The target is a bacterial flavin reductase, an enzyme that reduces flavin cofactors. The site considered here lies where a helix and its neighbouring loops meet a set of β-strands, and the binder is a nanobody of 118 residues.

Target sequence: MQADPGGPGKAAFKQAVGRFASGVTIITTALQDEMHGITASAFTSLSLDPLQVLVCIRNDSRLTEMIATSGHFAVNILSSEQQDLSNEYARPGRPPARVNSPGLPFRPGVTGAPVLEDALAYVECGLAAVHPGGDHTIFVGDVRAAGHNGERSPLVYWCGSYCQVPAAS

Starting nanobody: EVQLVESGGGLVQPGGSLRLSCAASGYTGLFVNMGWYRQAPGKGREFVAAIGVFGSTEYADSVKGRFTISRDNSKNTVYLQMNSLRAEDTAVYYCAALETPQSGLAYWGQGTQVTVSS

Predicted structure:
């Protein structure tokens, strides 16, 4: 094995971290009469006391400024049936939508953050802290509400592709 | 503890310029908003300018075009460049910083005097 003098290249890094299978989320917020959401895999639970999560969102996303301004966000964890929605919210340059637009699959949660009606699970957060993370921003959320549709299978991302999780026996 | 320390105030002639600085310490995150307020003798504190963590700005109408707010997130510092100063800009200028809208925790500096007179 040879070591790169300046560390791994981006491709080698992506291949390594892609081996860590993850769920897929859509992170959402609302500001005034608009909502925005972005597909993201950079989500983790953080703390049980207080209940906290974090998400990492690209600095150049409109969503990043909207969360900092609104002070809330939701994490919508996708089911295996929601791959098309994941692809839609991953598309670059997509503008915010008007709240209550026809066909919008989100409804305001208890925080005002848009919650995906048929998600596998969701977590609604008030914004607890903001930290720099290179070309991303880390948003820490204090959990205000959570729910799930426990009979559904997760949408999984592994090695750059969506995958199926076998049903438990 | 969080502390905000202003500097750069002073006496200046009308038409002159000053640059205020406010350095924050004791906070490891980024403030979602930082800004400047001012209070003239016998008056209430009034908004001057604010800057969001990602660079969006807002100014009071009375200072638009003359004042420029900026921030350096690596130093947790906010600046106010004040040009074309007028006697009516005379006030104590206070730095303010907001952790998040959810916490509602706002911090204030002790203030720095700006005096505009001949």
């Amino acid at each position: 094995m040879q070591a790169d003098p300046g560390g791994p290249g981006k491709a080698a890094f992506k291949q390594a971290v892609g081996r860590f299978a993850s769920g897929v989320t859509i992170i959402t917020t609302a500001l005034q009469d608009e909502m925005h959401g972005i597909t993201a895999s950079a989500f983790t639970s953080l703390s049980l006391d207080p209940l906290q999560v974090l998400v990492c969102i690209r600095n150049d996303s409109r969503l990043t400024e909207m969360i900092a301004t609104s002070g809330h966000f939701a994490v919508n964890i996708l089911s295996s049936e929601q791959q098309d929605l994941s692809n839609e919210y991953a598309r670059p340059g997509r503008p915010p939508a008007r709240v209550n637009s026809p066909g919008l699959p989100f409804r305001p949660g208890v925080t005002g953050a848009p919650v995906l009606e048929d998600a596998l699970a969701y977590v609604e957060c008030g914004l607890a802290a903001v930290h720099p993370g290179g070309d991303h921003t880390i948003f820490v959320g204090d959990v205000r509400a959570a729910g799930h549709n426990g009979e559904r299978s997760p949408l999984v991302y592994w090695c750059g592709s969506y995958c199926q999780v076998p049903a438990a026996s | 503890e969080v502390q905000l320390v202003e500097s750069g105030g002073g006496l200046v002639q009308p038409g002159g310029s000053l640059r205020l600085s406010c350095a924050a310490s004791g906070y490891t995150g980024l403030f979602v908003n930082m800004g400047w307020y001012r209070q003239a003798p016998g008056k209430g504190r009034e908004f001057v300018a604010a800057i969001g963590v990602f660079g969006s700005t807002e100014y009071a109408d009375s200072v638009k075009g003359r004042f420029t707010i900026s921030r350096d997130n690596s130093k947790n510092t906010v600046y106010l460049q004040m040009n074309s100063l007028r006697a009516e800009d005379t006030a104590v200028y206070y730095c303010a910083a907001l952790e998040t809208p959810q916490s509602g925790l706002a911090y204030w500096g002790q203030g720095t005097q700006v005096t505009v007179s001949s």

All structures and binding outcomes here are computed rather than measured. Residues are numbered sequentially along each chain, not by an antibody scheme. Each mutant is built from, and compared with, the best design so far, called the parent.

Does Phe54Val/Thr100Ile hurt the nanobody's binding?

Result: Yes, it hurts predicted binding. In the parent, Phe54 of CDR2 rests against the target's Thr64, Glu65, Ala68, Thr137 and Phe139, while Thr100 of CDR3 touches target Leu127 and hydrogen-bonds to its backbone. Valine offers less surface and isoleucine has no hydroxyl, so either replacement could be responsible. The mutant cannot be placed reliably on the target, and the starting design stays.

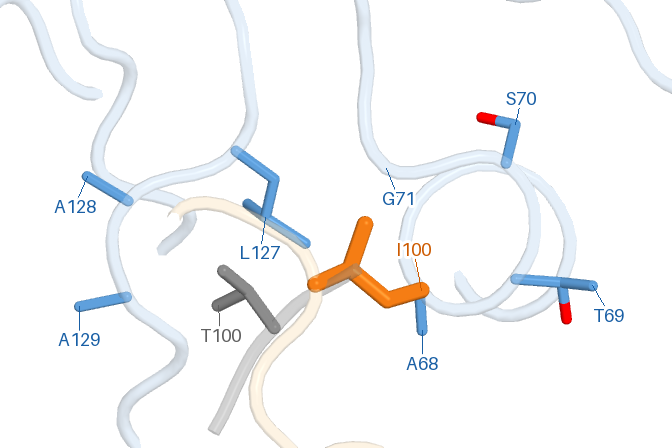
Thr100Ile overlaid on the parent's pose near target Ala68 to Gly71 and Leu127 to Ala129, with the old side chain gray, the new one orange and target residues blue. Here and below, any dashes link polar atoms that lie close in one sampled model; the discussion ignores those that don't recur across predictions.

How would you characterise the effect of Thr100Ser on binding?

Result: Unfavourable; predicted binding suffers, and threonine is kept. Serine retains a hydroxyl that could reach the backbone of target Leu127, yet no dependable pose emerges. Threonine's methyl group may supply packing or hold the hydroxyl in position.

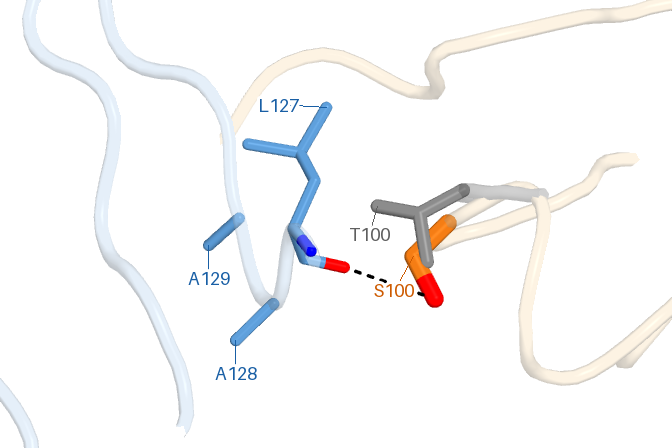
Thr100Ser beside target Leu127, Ala128 and Ala129.

Would swapping the parent for the Asn33Lys mutant improve our binder?

Result: Yes, an improvement is predicted, and this mutant becomes the parent. Neither asparagine nor lysine at this CDR1 position makes lasting contact with the target, so the contacts do not explain the gain.

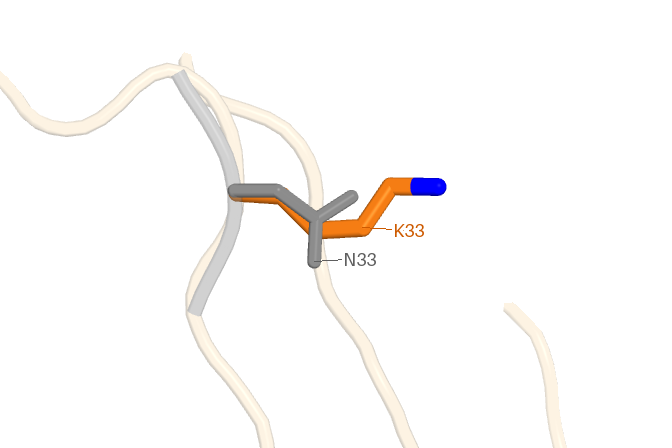
Asn33Lys, with no target residue near enough to draw.

Does Leu30Met/Phe54Pro raise binding?

Result: It does in the prediction, and both replacements are carried forward. In CDR1, Met30 keeps leucine's backbone-to-backbone hydrogen bond with target Val130 and its packing against Val130 and Pro132, and also reaches His131. Pro54 gives up much of phenylalanine's footprint and sits against target Asn59 and Thr64. Meanwhile, binder Val53 gains contact with target Ala68, and binder Pro101 with target Ser70. A flexible methionine and a compact proline may let the loops settle more closely, but neither can be credited alone.

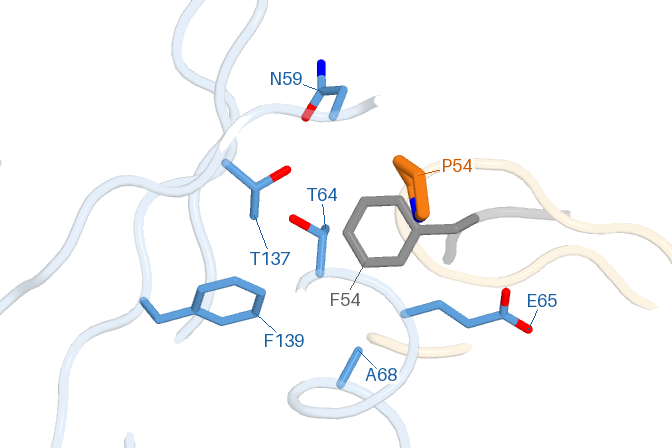
Phe54Pro among target Asn59, Thr64, Glu65, Ala68, Thr137 and Phe139.

How does the Gln102Pro mutant bind compared with the parent?

Result: It is predicted to bind far more weakly, and is dropped. In this parent, Gln102 of CDR3 hydrogen-bonds to the backbone of target Gly71 and lies against Gly71, Gly126 and Leu127. Proline only grazes Leu127. Its short ring cannot supply that hydrogen bond and may also bend the loop unfavourably.

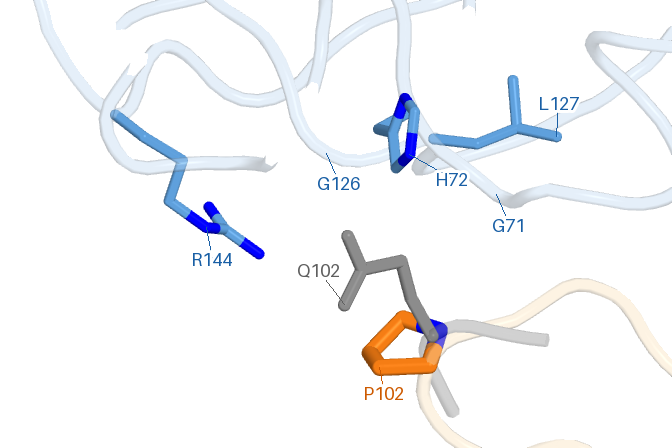
Gln102Pro near target Gly71, Gly126, Leu127 and Arg144.

Would the Gln102Tyr mutant outcompete the parent for the target?

Result: Yes, plausibly it would, as predicted binding improves, and it becomes the parent. Tyrosine leaves target Gly71 but keeps Gly126 and Leu127, extends to Asp142 and Arg144, and hydrogen-bonds to Asp142. A broad ring tipped with a hydroxyl seems suited to covering these strands while reaching the carboxylate. Binder Val32 also picks up contact with target Val130.

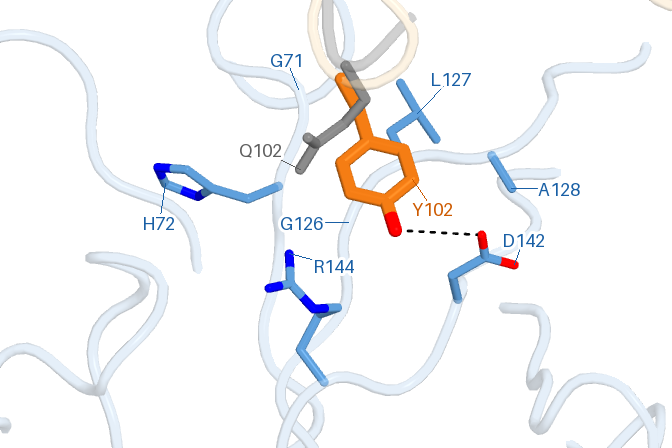
Gln102Tyr near target Gly71, Gly126, Leu127, Asp142 and Arg144.

Does Gly104Glu hurt binding?

Result: Yes, predicted binding falls sharply, so glycine stays. Gly104 of CDR3 has no persistent contact with the target, and the mutant's placement is uncertain, so contacts offer no explanation. The loop may need glycine's flexibility or small size.

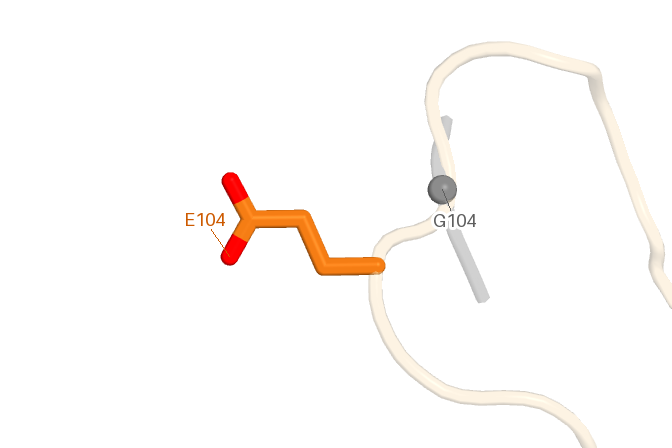
Gly104Glu overlaid on the parent's pose, with no target residue within drawing range.

What effect does Met34Glu have on binding to the target?

Result: A favourable one; computed binding improves, and Glu34 is carried forward. This CDR1 position makes no stable target contact before or after, and binder Val32 loses its contact with target Val130, which leaves the gain unexplained. This side chain usually points into a nanobody's core, so a charge here would merit a check on folding.

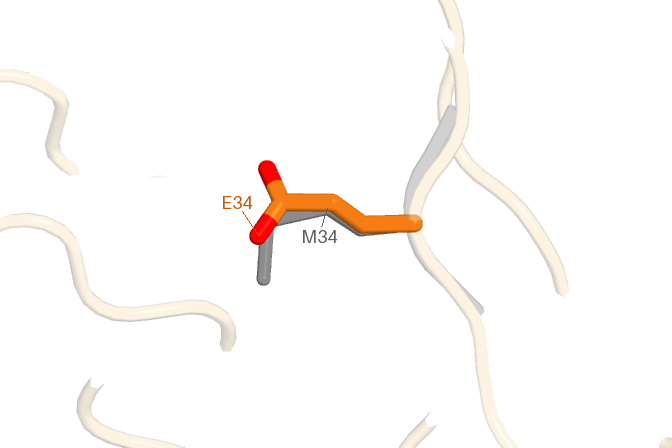
Met34Glu, with no target residue close enough to appear.

Would exchanging the parent for the Pro101Gly mutant give us a better binder?

Result: No, a large setback is predicted, and proline stays. Pro101 of CDR3 nestles against target Ser70 and Gly71, whereas glycine merely brushes Ala68 and Thr69. Its neighbours suffer too: Thr100 loses its hydrogen bond to target Leu127, and Tyr102 loses both its bond and its packing with target Asp142. Proline's rigidity probably helps hold this whole stretch in place.

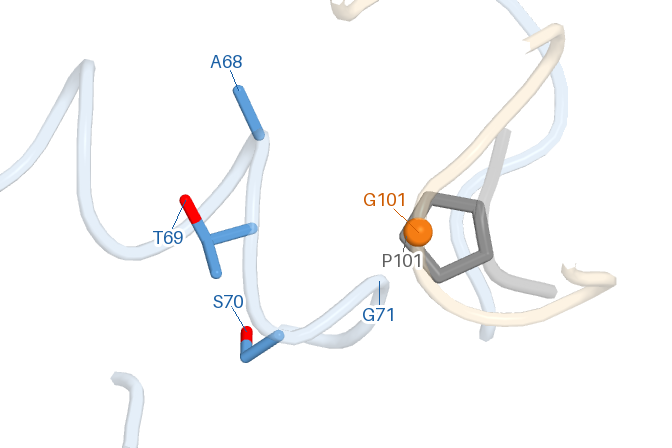
Pro101Gly beside target Ala68, Thr69, Ser70 and Gly71.

Can we say that Val53Leu/Pro101Arg raises binding?

Result: We cannot; it greatly lowers predicted binding, and neither replacement is kept. Leu53 in CDR2 touches target Ala68 and Val130 just as valine does. Arg101 only skims target Thr69, Ser70 and Gly71, and binder Ser56 loses its hydrogen bond to target Glu65. The loss of proline's close fit is a reasonable suspect, given the glycine mutant, but the bulkier leucine may contribute.

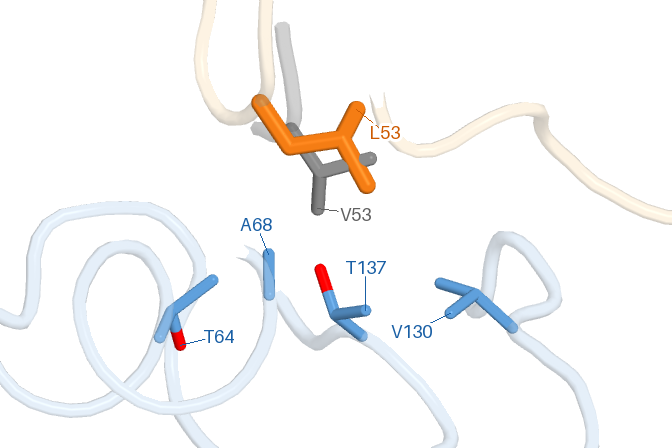
Val53Leu among target Thr64, Ala68, Val130 and Thr137.

Compared with the parent, how does the Val32Asp mutant bind?

Result: It is modelled as binding much more weakly, and is set aside. Val32 of CDR1 leans on target Ala68, while the mutant yields no trustworthy pose. Burying a carboxylate beside alanine's methyl group would probably cost it water without offering a polar partner.

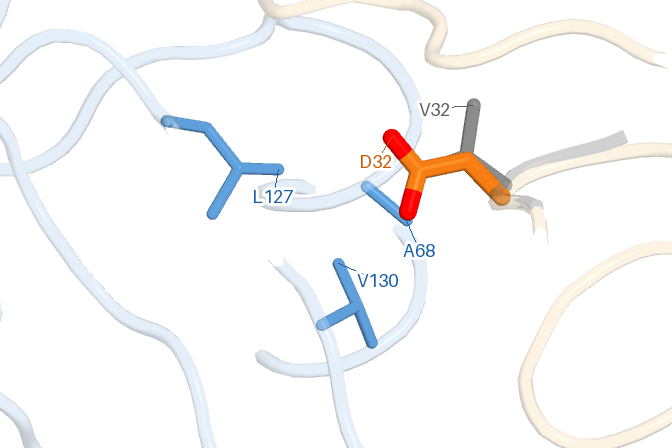
Val32Asp overlaid on the parent's pose near target Ala68, Leu127 and Val130.

Would the Thr100Asp mutant beat the parent in a contest for the target?

Result: No, it is predicted to lose by a wide margin, and threonine remains. Thr100 packs against target Leu127 and bonds to its backbone, but with aspartate the binding geometry is unresolved. A charged aspartate lacks both the hydrogen-bond donor and the methyl group. Together with the serine and isoleucine mutants, this suggests that the position needs both.

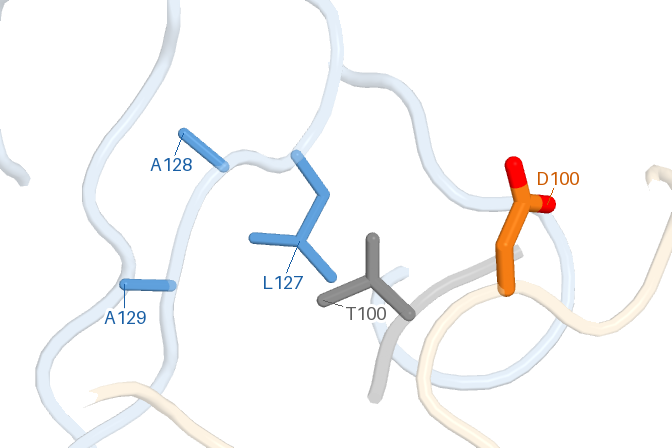
Thr100Asp overlaid on the parent's pose beside target Leu127, Ala128 and Ala129.

Does Tyr102Lys hurt the nanobody's binding?

Result: Yes, binding is expected to weaken, so tyrosine is retained. Lysine might in principle pair with target Asp142, but it lies against Gly71 instead, abandoning tyrosine's contacts on the strands. Binder Thr100 also loses its bond to target Leu127, and binder Pro101 its contact with target Ser70. A slender, positive chain may be a poor substitute for a ring next to target Arg144.

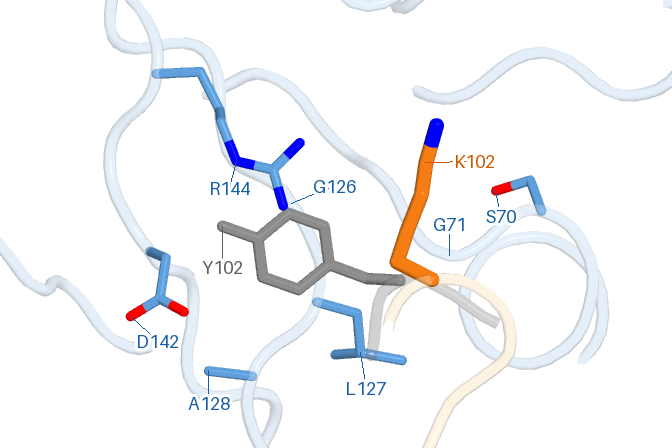
Tyr102Lys near target Ser70, Gly71, Gly126, Leu127, Asp142 and Arg144.

How should we characterise the effect of Met30Tyr?

Result: Strongly unfavourable; predicted binding suffers, and methionine stays. Tyrosine preserves the backbone hydrogen bond with target Val130 and the packing against Val130, His131 and Pro132, and binder Pro101 even gains target Thr69. These contacts do not account for the loss, though a rigid ring may fit less comfortably than leucine or methionine.

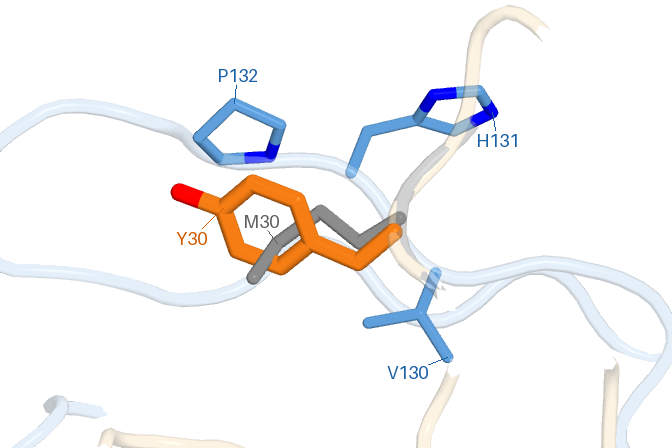
Met30Tyr beside target Val130, His131 and Pro132.

Would trading the parent for Ser56Lys/Tyr102Ser improve our binder?

Result: No, the prediction is a setback, and the parent stands. In CDR2, Lys56 forms a salt bridge with target Glu65 in place of serine's hydrogen bond. Ser102 bonds to the backbone of target Leu127 but lacks tyrosine's packing and its bond to Asp142. Losing the ring may outweigh the new polar contacts, although the two replacements cannot be separated.

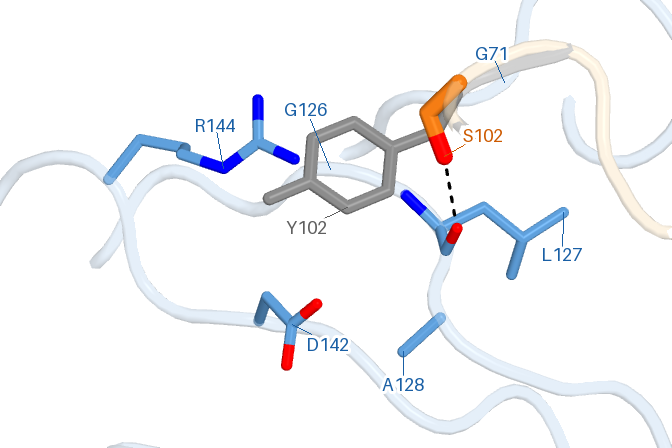
Tyr102Ser near target Gly126, Leu127, Asp142 and Arg144.

The best design overall carries Leu30Met/Asn33Lys/Met34Glu/Phe54Pro/Gln102Tyr. It is predicted to bind far better than the starting nanobody, and its interface is modelled with confidence.

Final sequence: EVQLVESGGGLVQPGGSLRLSCAASGYTGMFVKEGWYRQAPGKGREFVAAIGVPGSTEYADSVKGRFTISRDNSKNTVYLQMNSLRAEDTAVYYCAALETPYSGLAYWGQGTQVTVSS

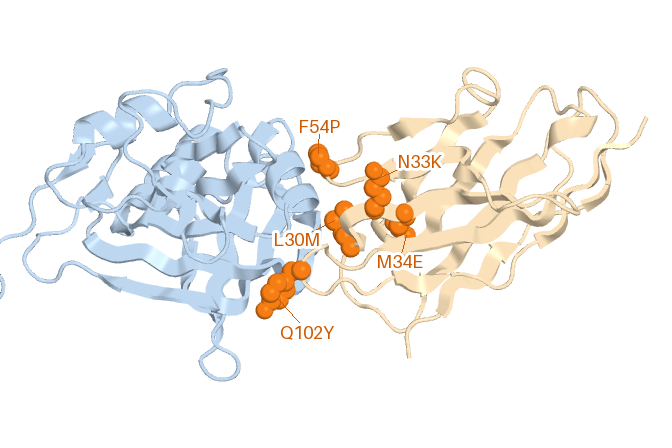
The whole final complex, with the target pale blue, the binder pale orange and the side chains that differ from the start as orange spheres.

What, then, does this target want from a binder? In CDR3, the predictions favour threonine at 100 to bond with the backbone of target Leu127, proline at 101 against target Ser70 and Gly71, and tyrosine at 102 to cover the strands and reach target Asp142. In CDR1, they favour a flexible, nonpolar residue at 30, whose backbone pairs with target Val130, and a small hydrophobic one at 32 against target Ala68. In CDR2, Val53 and Pro54 provide compact packing along the target's helix and Ser56 bonds to its Glu65, though none of these is tested alone. Binder Lys33 and Glu34 are favoured without any steady contact.

The predictions argue against acidic side chains at binder positions 32, 100 and 104, tyrosine at 30, serine at 100, and proline or lysine at 102. They also argue against giving up Pro101, which appears to position the residues on either side of it.